The target is a biphenyl 2,3-dioxygenase from a Dehalococcoidia bacterium, possibly just one domain of it: MSEKTDGEIPFTPVGPADMLKPGESAIIEIEDDSIVLVNLRDGYFAIENRCSHDDGPLGQGRLVGYEIDCPRHGAKFDVRDGAAKSLPAFRPVASFPVRYNEDTDEIEVQYKKPEPPKVIEDPRGFNFNFS

The starting binder is a nanobody: QVQLQESGGGLVQAGGSLRLSCAASAAISSFKAMGWYRQAPGKERAAAAAAGFGNVRYAADSVKGRFTISRDNAKNTVYLQMNSLKPEDTAVYYCAAGERFSFRNGYWGQGTQVTVSS

Modelled complex:
Amino acid sequence: MSEKTDGEIPFTPVGPADMLKPGESAIIEIEDDSIVLVNLRDGYFAIENRCSHDDGPLGQGRLVGYEIDCPRHGAKFDVRDGAAKSLPAFRPVASFPVRYNEDTDEIEVQYKKPEPPKVIEDPRGFNFNFS
Amino acid sequence: QVQLQESGGGLVQAGGSLRLSCAASAAISSFKAMGWYRQAPGKERAAAAAAGFGNVRYAADSVKGRFTISRDNAKNTVYLQMNSLKPEDTAVYYCAAGERFSFRNGYWGQGTQVTVSS
């Protein structure tokens, strides 16, 4: 049992391969969190379901190309890496590796709970949040 | 020898809610995956929602945000909460249980009809 490294997060089955056609997405609940799994013609992608601006459920948003719209205020995120692509969001959401398991016919996600942004304390009392 | 029995189906108007139940003859904690499939008239059976390893659960694209799978191990029952129902949700709903999300070589119930009127 390895307890000194966190680089080997296991891939966890999240559903059967036929759960999504290209262009479709699913909302996955995993480890008390919620993520969006997306099937596009060039692969599967997974991001946090929670919009970084307004906590809206990204998995209920419209997917156009690689961008998904938060249904509350329309902030756009790239599903490949979680990058914020339009205001009002300016912080990314987490993204997760996805693979297909041919032996079990399942989609698997390497889920690691996103850490909150670190608070970096300046000796002058300023706080900086970076992610 | 595992039997799954669905209940809770019926007629409901669009916008309404139903909760389907799936009672199992064996402890539901003994299955690594349980799910709900549906078959609309003239369509193939398709996944609606499922739950499996590590408290993982999903809802398919057509029902995400509206349907939620859950389990009650004490009652040996799996539920499908269906909200904001649409006429397109009209189908026979089947409960499944097995070792994998694909439910290959799994157990299946006989189905319960859900009809959503406009």

The site centers on the target's strand residues P13 to P16 and E24 to I30, with M19 and the acidic stretch D103 to E106 alongside. The nanobody meets it mainly through CDR2, CDR3 and a little framework. Residues are numbered sequentially along each chain, not by an antibody scheme. All structures and binding outcomes here are computed predictions, and none is an experimental measurement. Each variant is compared with its parent, the best design so far, and mutations always refer to the binder.

We begin with V56G in CDR2, where the valine rests against target V14 and I30. The mutation is predicted to impair binding severely, and no reliable pose emerges. Glycine removes a hydrophobic contact and loosens the backbone, and either could be responsible.

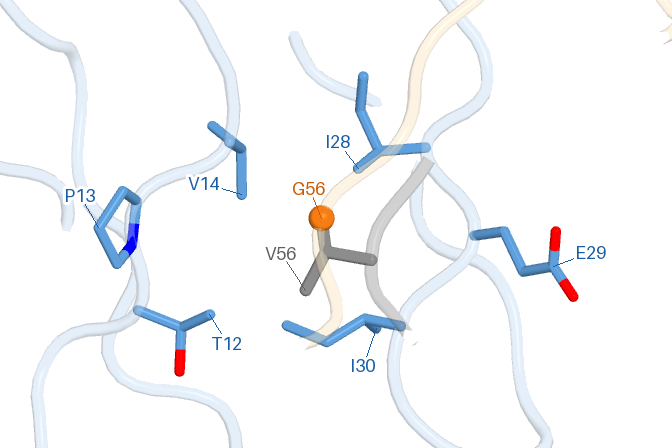
V56G near target V14 and I30, with the old side chain gray, the new one orange and target residues blue. Here and below, any dashes link polar atoms that lie close in one sampled model; the text goes by what most predictions agree on, which may be fewer bonds.

Next come F53Q, R57S, R100N and F101R. In the parent, F53 touches target P13, R57 and R100 form salt bridges with target E29 and E106, and F101 covers target P13 to P16. The set is predicted to impair binding greatly, leaving the complex uncertain. Losing two aromatic rings and both salt bridges is a plausible cause.

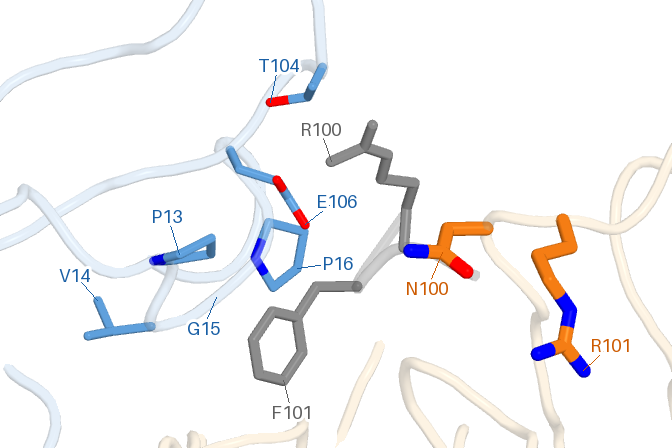
F101R and R100N overlaid on the parent's pose, near target P13 to P16, T104 and E106.

R57P changes a residue that holds target E29 by a backbone-to-backbone hydrogen bond as well as its salt bridge. Predicted binding is badly impaired, with no trustworthy pose. Proline lacks an amide hydrogen and restricts the backbone, so it probably disrupts the main-chain pairing.

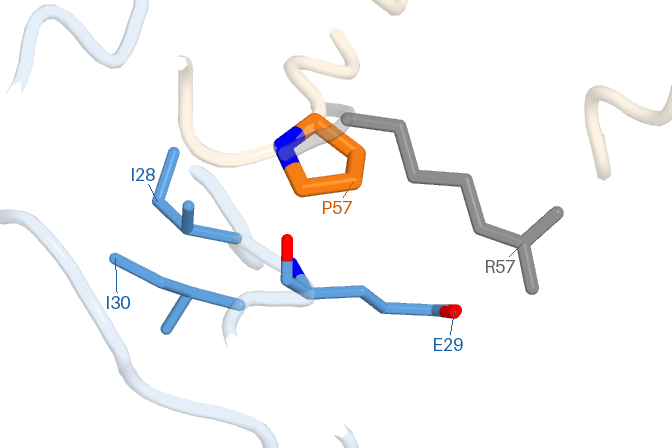
R57P overlaid on the parent's pose, beside target I28, E29 and I30.

Consider F53A, V56A, R57W and F101K, at residues that contact target P13, V14 and I30, E29, and P13 to P16, respectively. Together they are predicted to impair binding sharply, and the binder cannot be placed with confidence. Stripping hydrophobic surface from three positions may explain this, but the effect of W57 cannot be separated out.

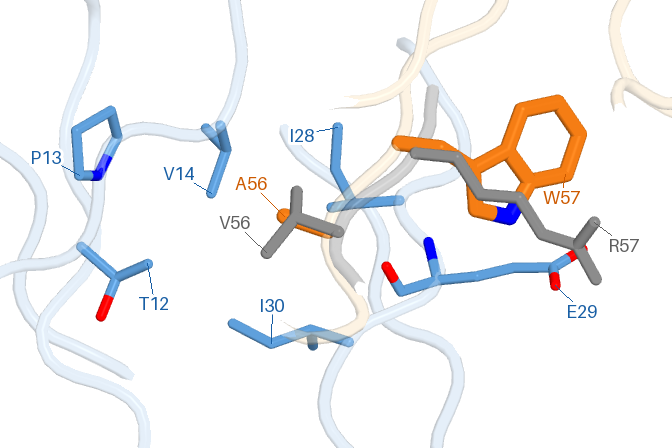
R57W and V56A overlaid on the parent's pose, near target V14, E29 and I30.

M34V alters a CDR1 residue with no stable target contact. It is predicted to improve binding, and this variant becomes the parent. The valine makes no stable contact either, and binder K64 stops packing against target S25. The contacts do not explain the gain, which might arise within the nanobody's own fold.

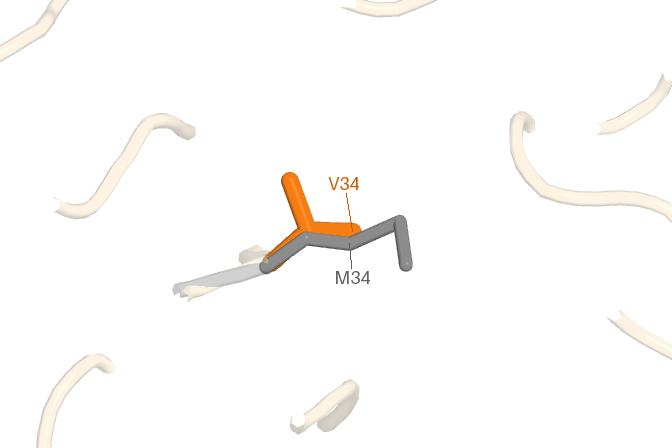
M34V, with no target residue close enough to draw.

F53I, N55D and A59M all lie in CDR2. F53 touches target P13, while N55 grazes target E29 to E31 and A59 grazes A26 and I27. The combination is predicted to impair binding heavily. M59 gains a backbone hydrogen bond with target I27 and contact with E29, but I53 loses P13. That loss, or placing D55 near the acidic E29, may outweigh the gains.

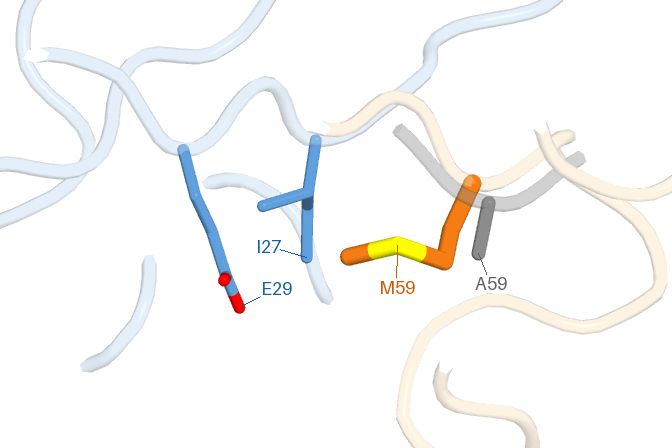
A59M beside target I27 and E29.

Now take N55L, Y58F and R100D. N55 lies at the edge of the interface, Y58 contacts target V14 to P16, M19 and I28, and R100 pairs with target E106. Binding is predicted to be much impaired. L55 reaches target E31, F58 keeps all but V14, and binder F53 leaves target P13. D100 turns a salt bridge into a like-charge approach to E106, a likely penalty, though it is not tested alone.

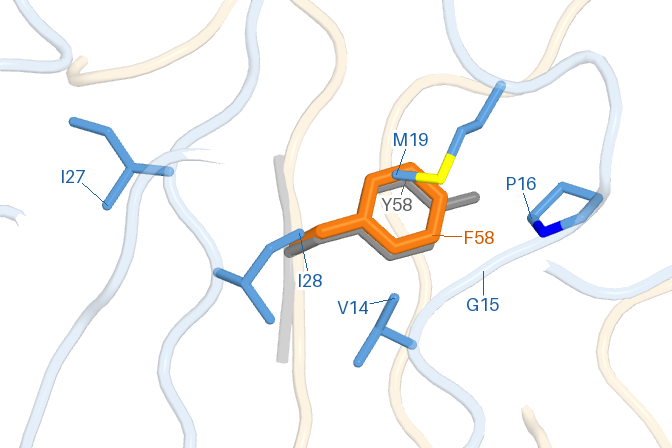
Y58F among target V14 to P16, M19 and I28.

F101Y adds a hydroxyl to the CDR3 ring that covers target P13 to P16, at a residue that also forms a backbone hydrogen bond with target E106. This single mutation is predicted to impair binding severely. Tyrosine keeps those interactions and even packs against E106, so the contacts offer no explanation. Perhaps the hydroxyl is costly to bury.

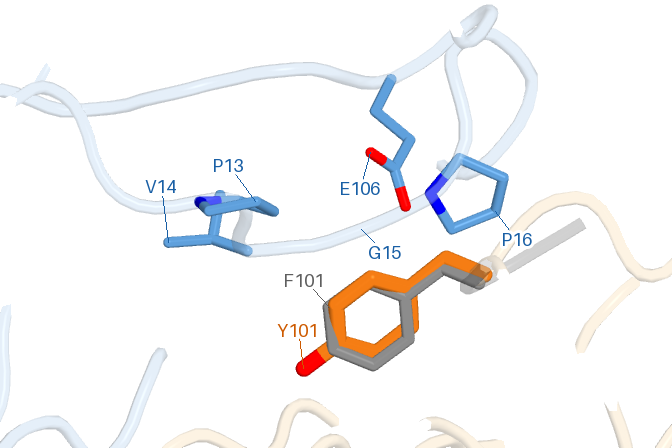
F101Y against target P13 to P16 and E106.

N55R, R57I, F101V and S102M span both loops. R57 holds target E29 and F101 covers target P13 to P16, whereas N55 and S102 only brush the target. The variant is predicted to impair binding greatly and has no dependable pose. Valine may be too small to replace the ring, though any of the four could contribute.

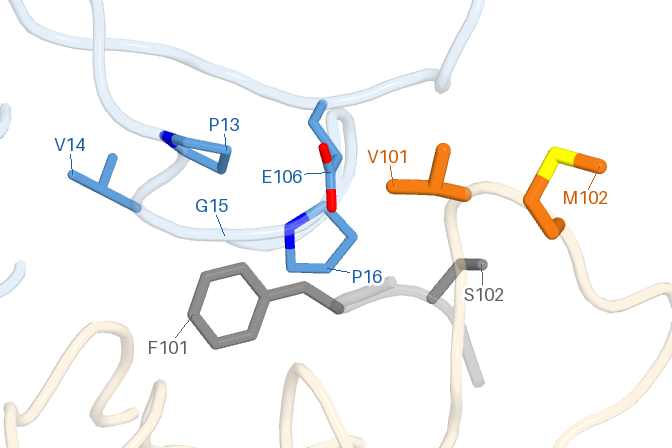
F101V and S102M overlaid on the parent's pose, near target P13 to P16 and E106.

With N55E, V56F, Y58E and R104H, we change the peripheral N55, the two residues sharing target V14, and an arginine that now forms a salt bridge with target D105. A large impairment of binding is predicted, and the pose is unresolved. One likely problem is that E58 brings charge to a hydrophobic patch on an already acidic target.

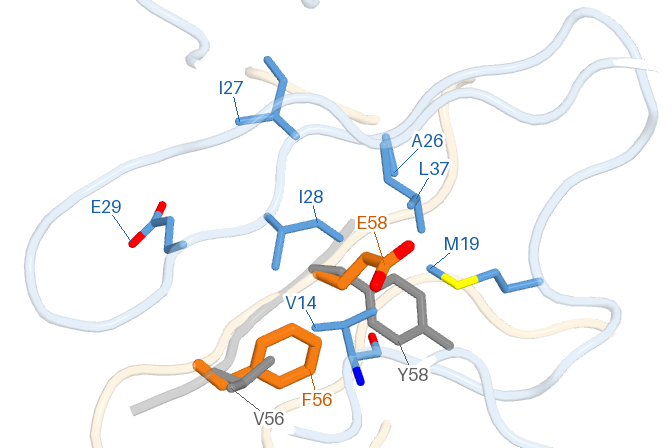
Y58E and V56F overlaid on the parent's pose, near target V14, M19 and I28.

F53L, R100P, S102N and R104K replace the contact with target P13, the salt bridge to E106, a light touch on P16 and the salt bridge to D105. They are predicted to impair binding strongly, with no convincing complex. Proline may distort CDR3 next to F101, but this is only an inference.

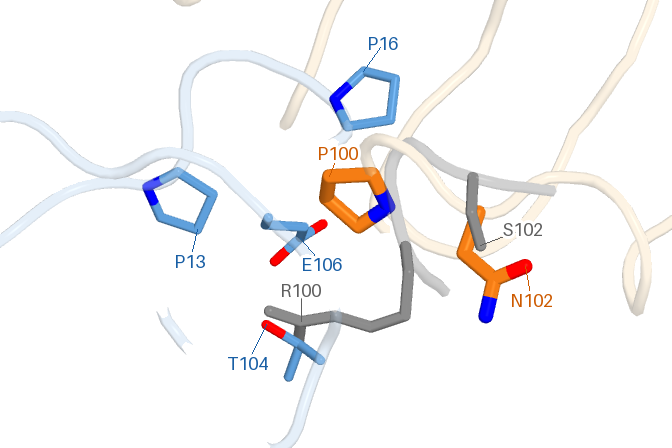
R100P and S102N overlaid on the parent's pose, near target P13, P16, T104 and E106.

N55D, V56I and F101Y are all modest chemical changes, at residues lying by target E29, V14 and I30, and P13 to P16. Predicted binding is drastically impaired, and no pose is reliable. F101Y was damaging alone, so this says little about isoleucine at 56.

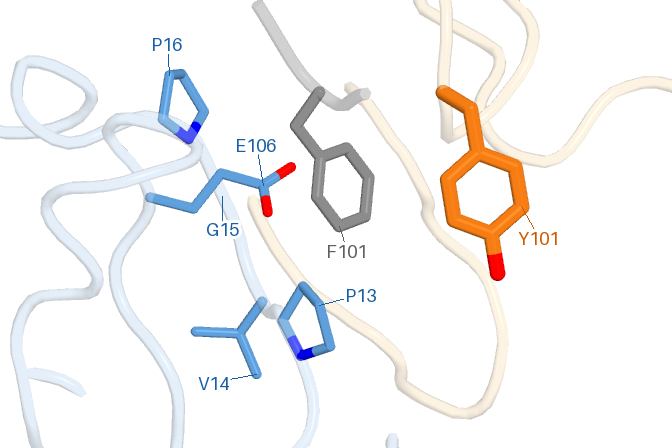
F101Y overlaid on the parent's pose, near target P13 to P16 and E106.

Turn to A50V, Y58M and N105D. Only Y58 has steady contacts, with target V14 to P16, M19 and I28. The trio is predicted to improve binding, and all three carry forward. V50 now meets target P16 and M19, M58 contacts V14, M19, A26, I28 and L37, and binder D105 makes no steady contact.

Elsewhere, binder A47 and A60 close onto target M19, and A59 pairs with the backbone of target I27. Binder F53 loses P13, and R57 loses its salt bridge. Flexible methionine and the larger valine probably fit this hydrophobic patch better together, though neither is isolated.

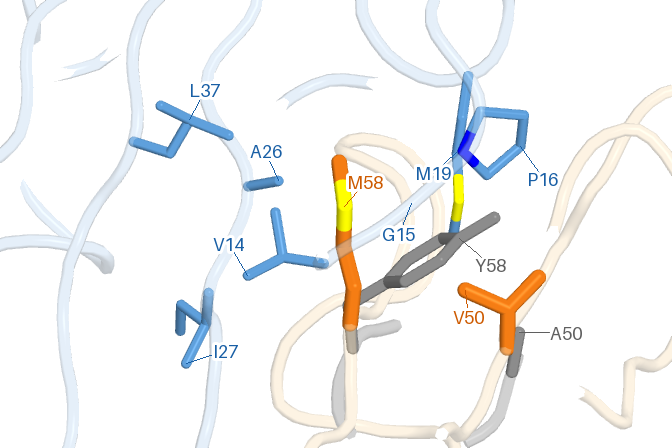
Y58M and A50V near target V14, P16, M19, A26 and L37.

V50A, N55G, M58F and R100T change the pair around target M19, along with N55, which skims target E29, and R100, which now touches only target T104. This variant is predicted to impair binding. T100 contacts target T104 and E106, binder G54 pairs with the backbone of target E31, and R57 regains its salt bridge. However, binder positions 47, 50 and 60 lose target M19, A59 loses its backbone bond, and F58 does not reach target L37. Poorer hydrophobic packing is the likely cost.

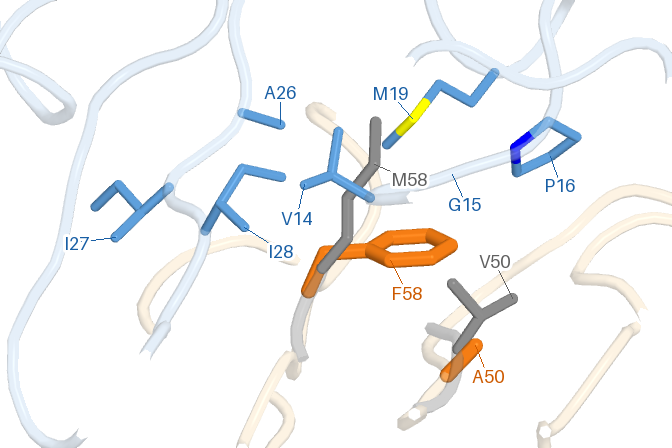
M58F and V50A near target V14 to P16, M19 and I28.

N55G and R100T return with V56M and R57W. In the parent, V56 touches target V14 and I30, and R57 holds target E29 by backbone bonding and packing. The four are predicted to improve binding and pass into the new parent. M56 adds target I28, W57 keeps both interactions with E29, T100 adds E106, and G55 stays peripheral. Binder K64 gains a hydrogen bond to the backbone of target S25 but leaves I27, while M58 loses target A26 and A59 its backbone bond.

The longer reach of M56 may help, although no mutation can take sole credit. G55, W57 and T100 each appeared in a poorer variant, a reminder that a group's outcome is no verdict on each member.

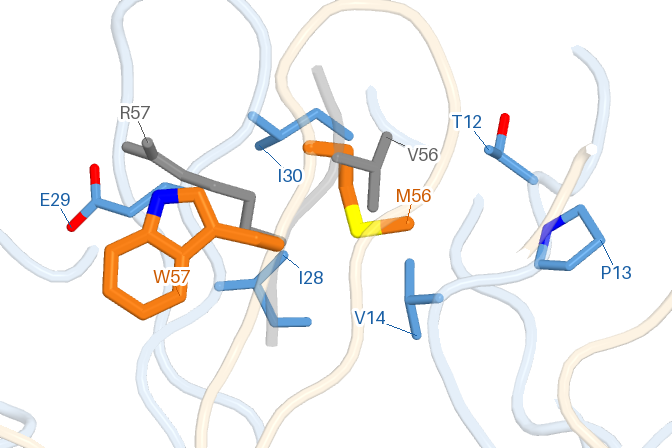
V56M and R57W near target V14, I28, E29 and I30.

K32L replaces a CDR1 lysine that forms a salt bridge with target E106 in this parent. It is predicted to leave binding essentially unchanged, so the parent stays. Leucine has no steady target contact, which suggests that the salt bridge adds little.

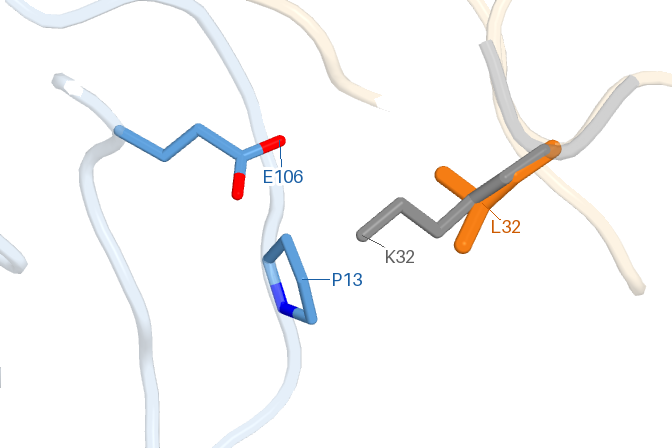
K32L near target P13 and E106.

The best design overall carries M34V, A50V, N55G, V56M, R57W, Y58M, R100T and N105D, and is predicted to bind far better than the start, with a confidently modelled interface: QVQLQESGGGLVQAGGSLRLSCAASAAISSFKAVGWYRQAPGKERAAAAVAGFGGMWMAADSVKGRFTISRDNAKNTVYLQMNSLKPEDTAVYYCAAGETFSFRDGYWGQGTQVTVSS

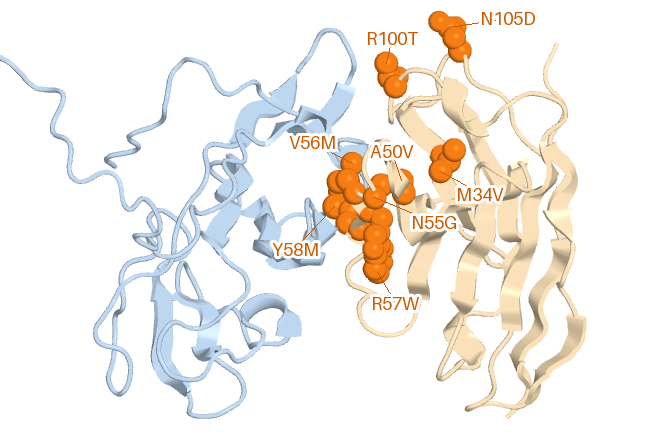
The final complex, with the target pale blue, the binder pale orange and the side chains that differ from the start as orange spheres.

For this target, the predictions favor close hydrophobic packing over added salt bridges. Valine at binder position 50 and methionines at 56 and 58 cover target V14, P16, M19, I28, I30 and L37, helped by A47 and A60. Phenylalanine at 101 covers target P13 to P16, and no variant replacing it fares well. Position 57 appears to need backbone pairing with target E29 but not a positive charge. Around this core, binder K64 hydrogen-bonds to target S25 and G59, T100 rests on T104 and E106, and R104 bonds to the backbone of D103. Valine is favored at 34, away from the interface.

The predictions argue most directly against glycine at 56, proline at 57 and tyrosine at 101. With less certainty, since they were tried only in combination, they also disfavor acidic side chains at 55, 58 and 100.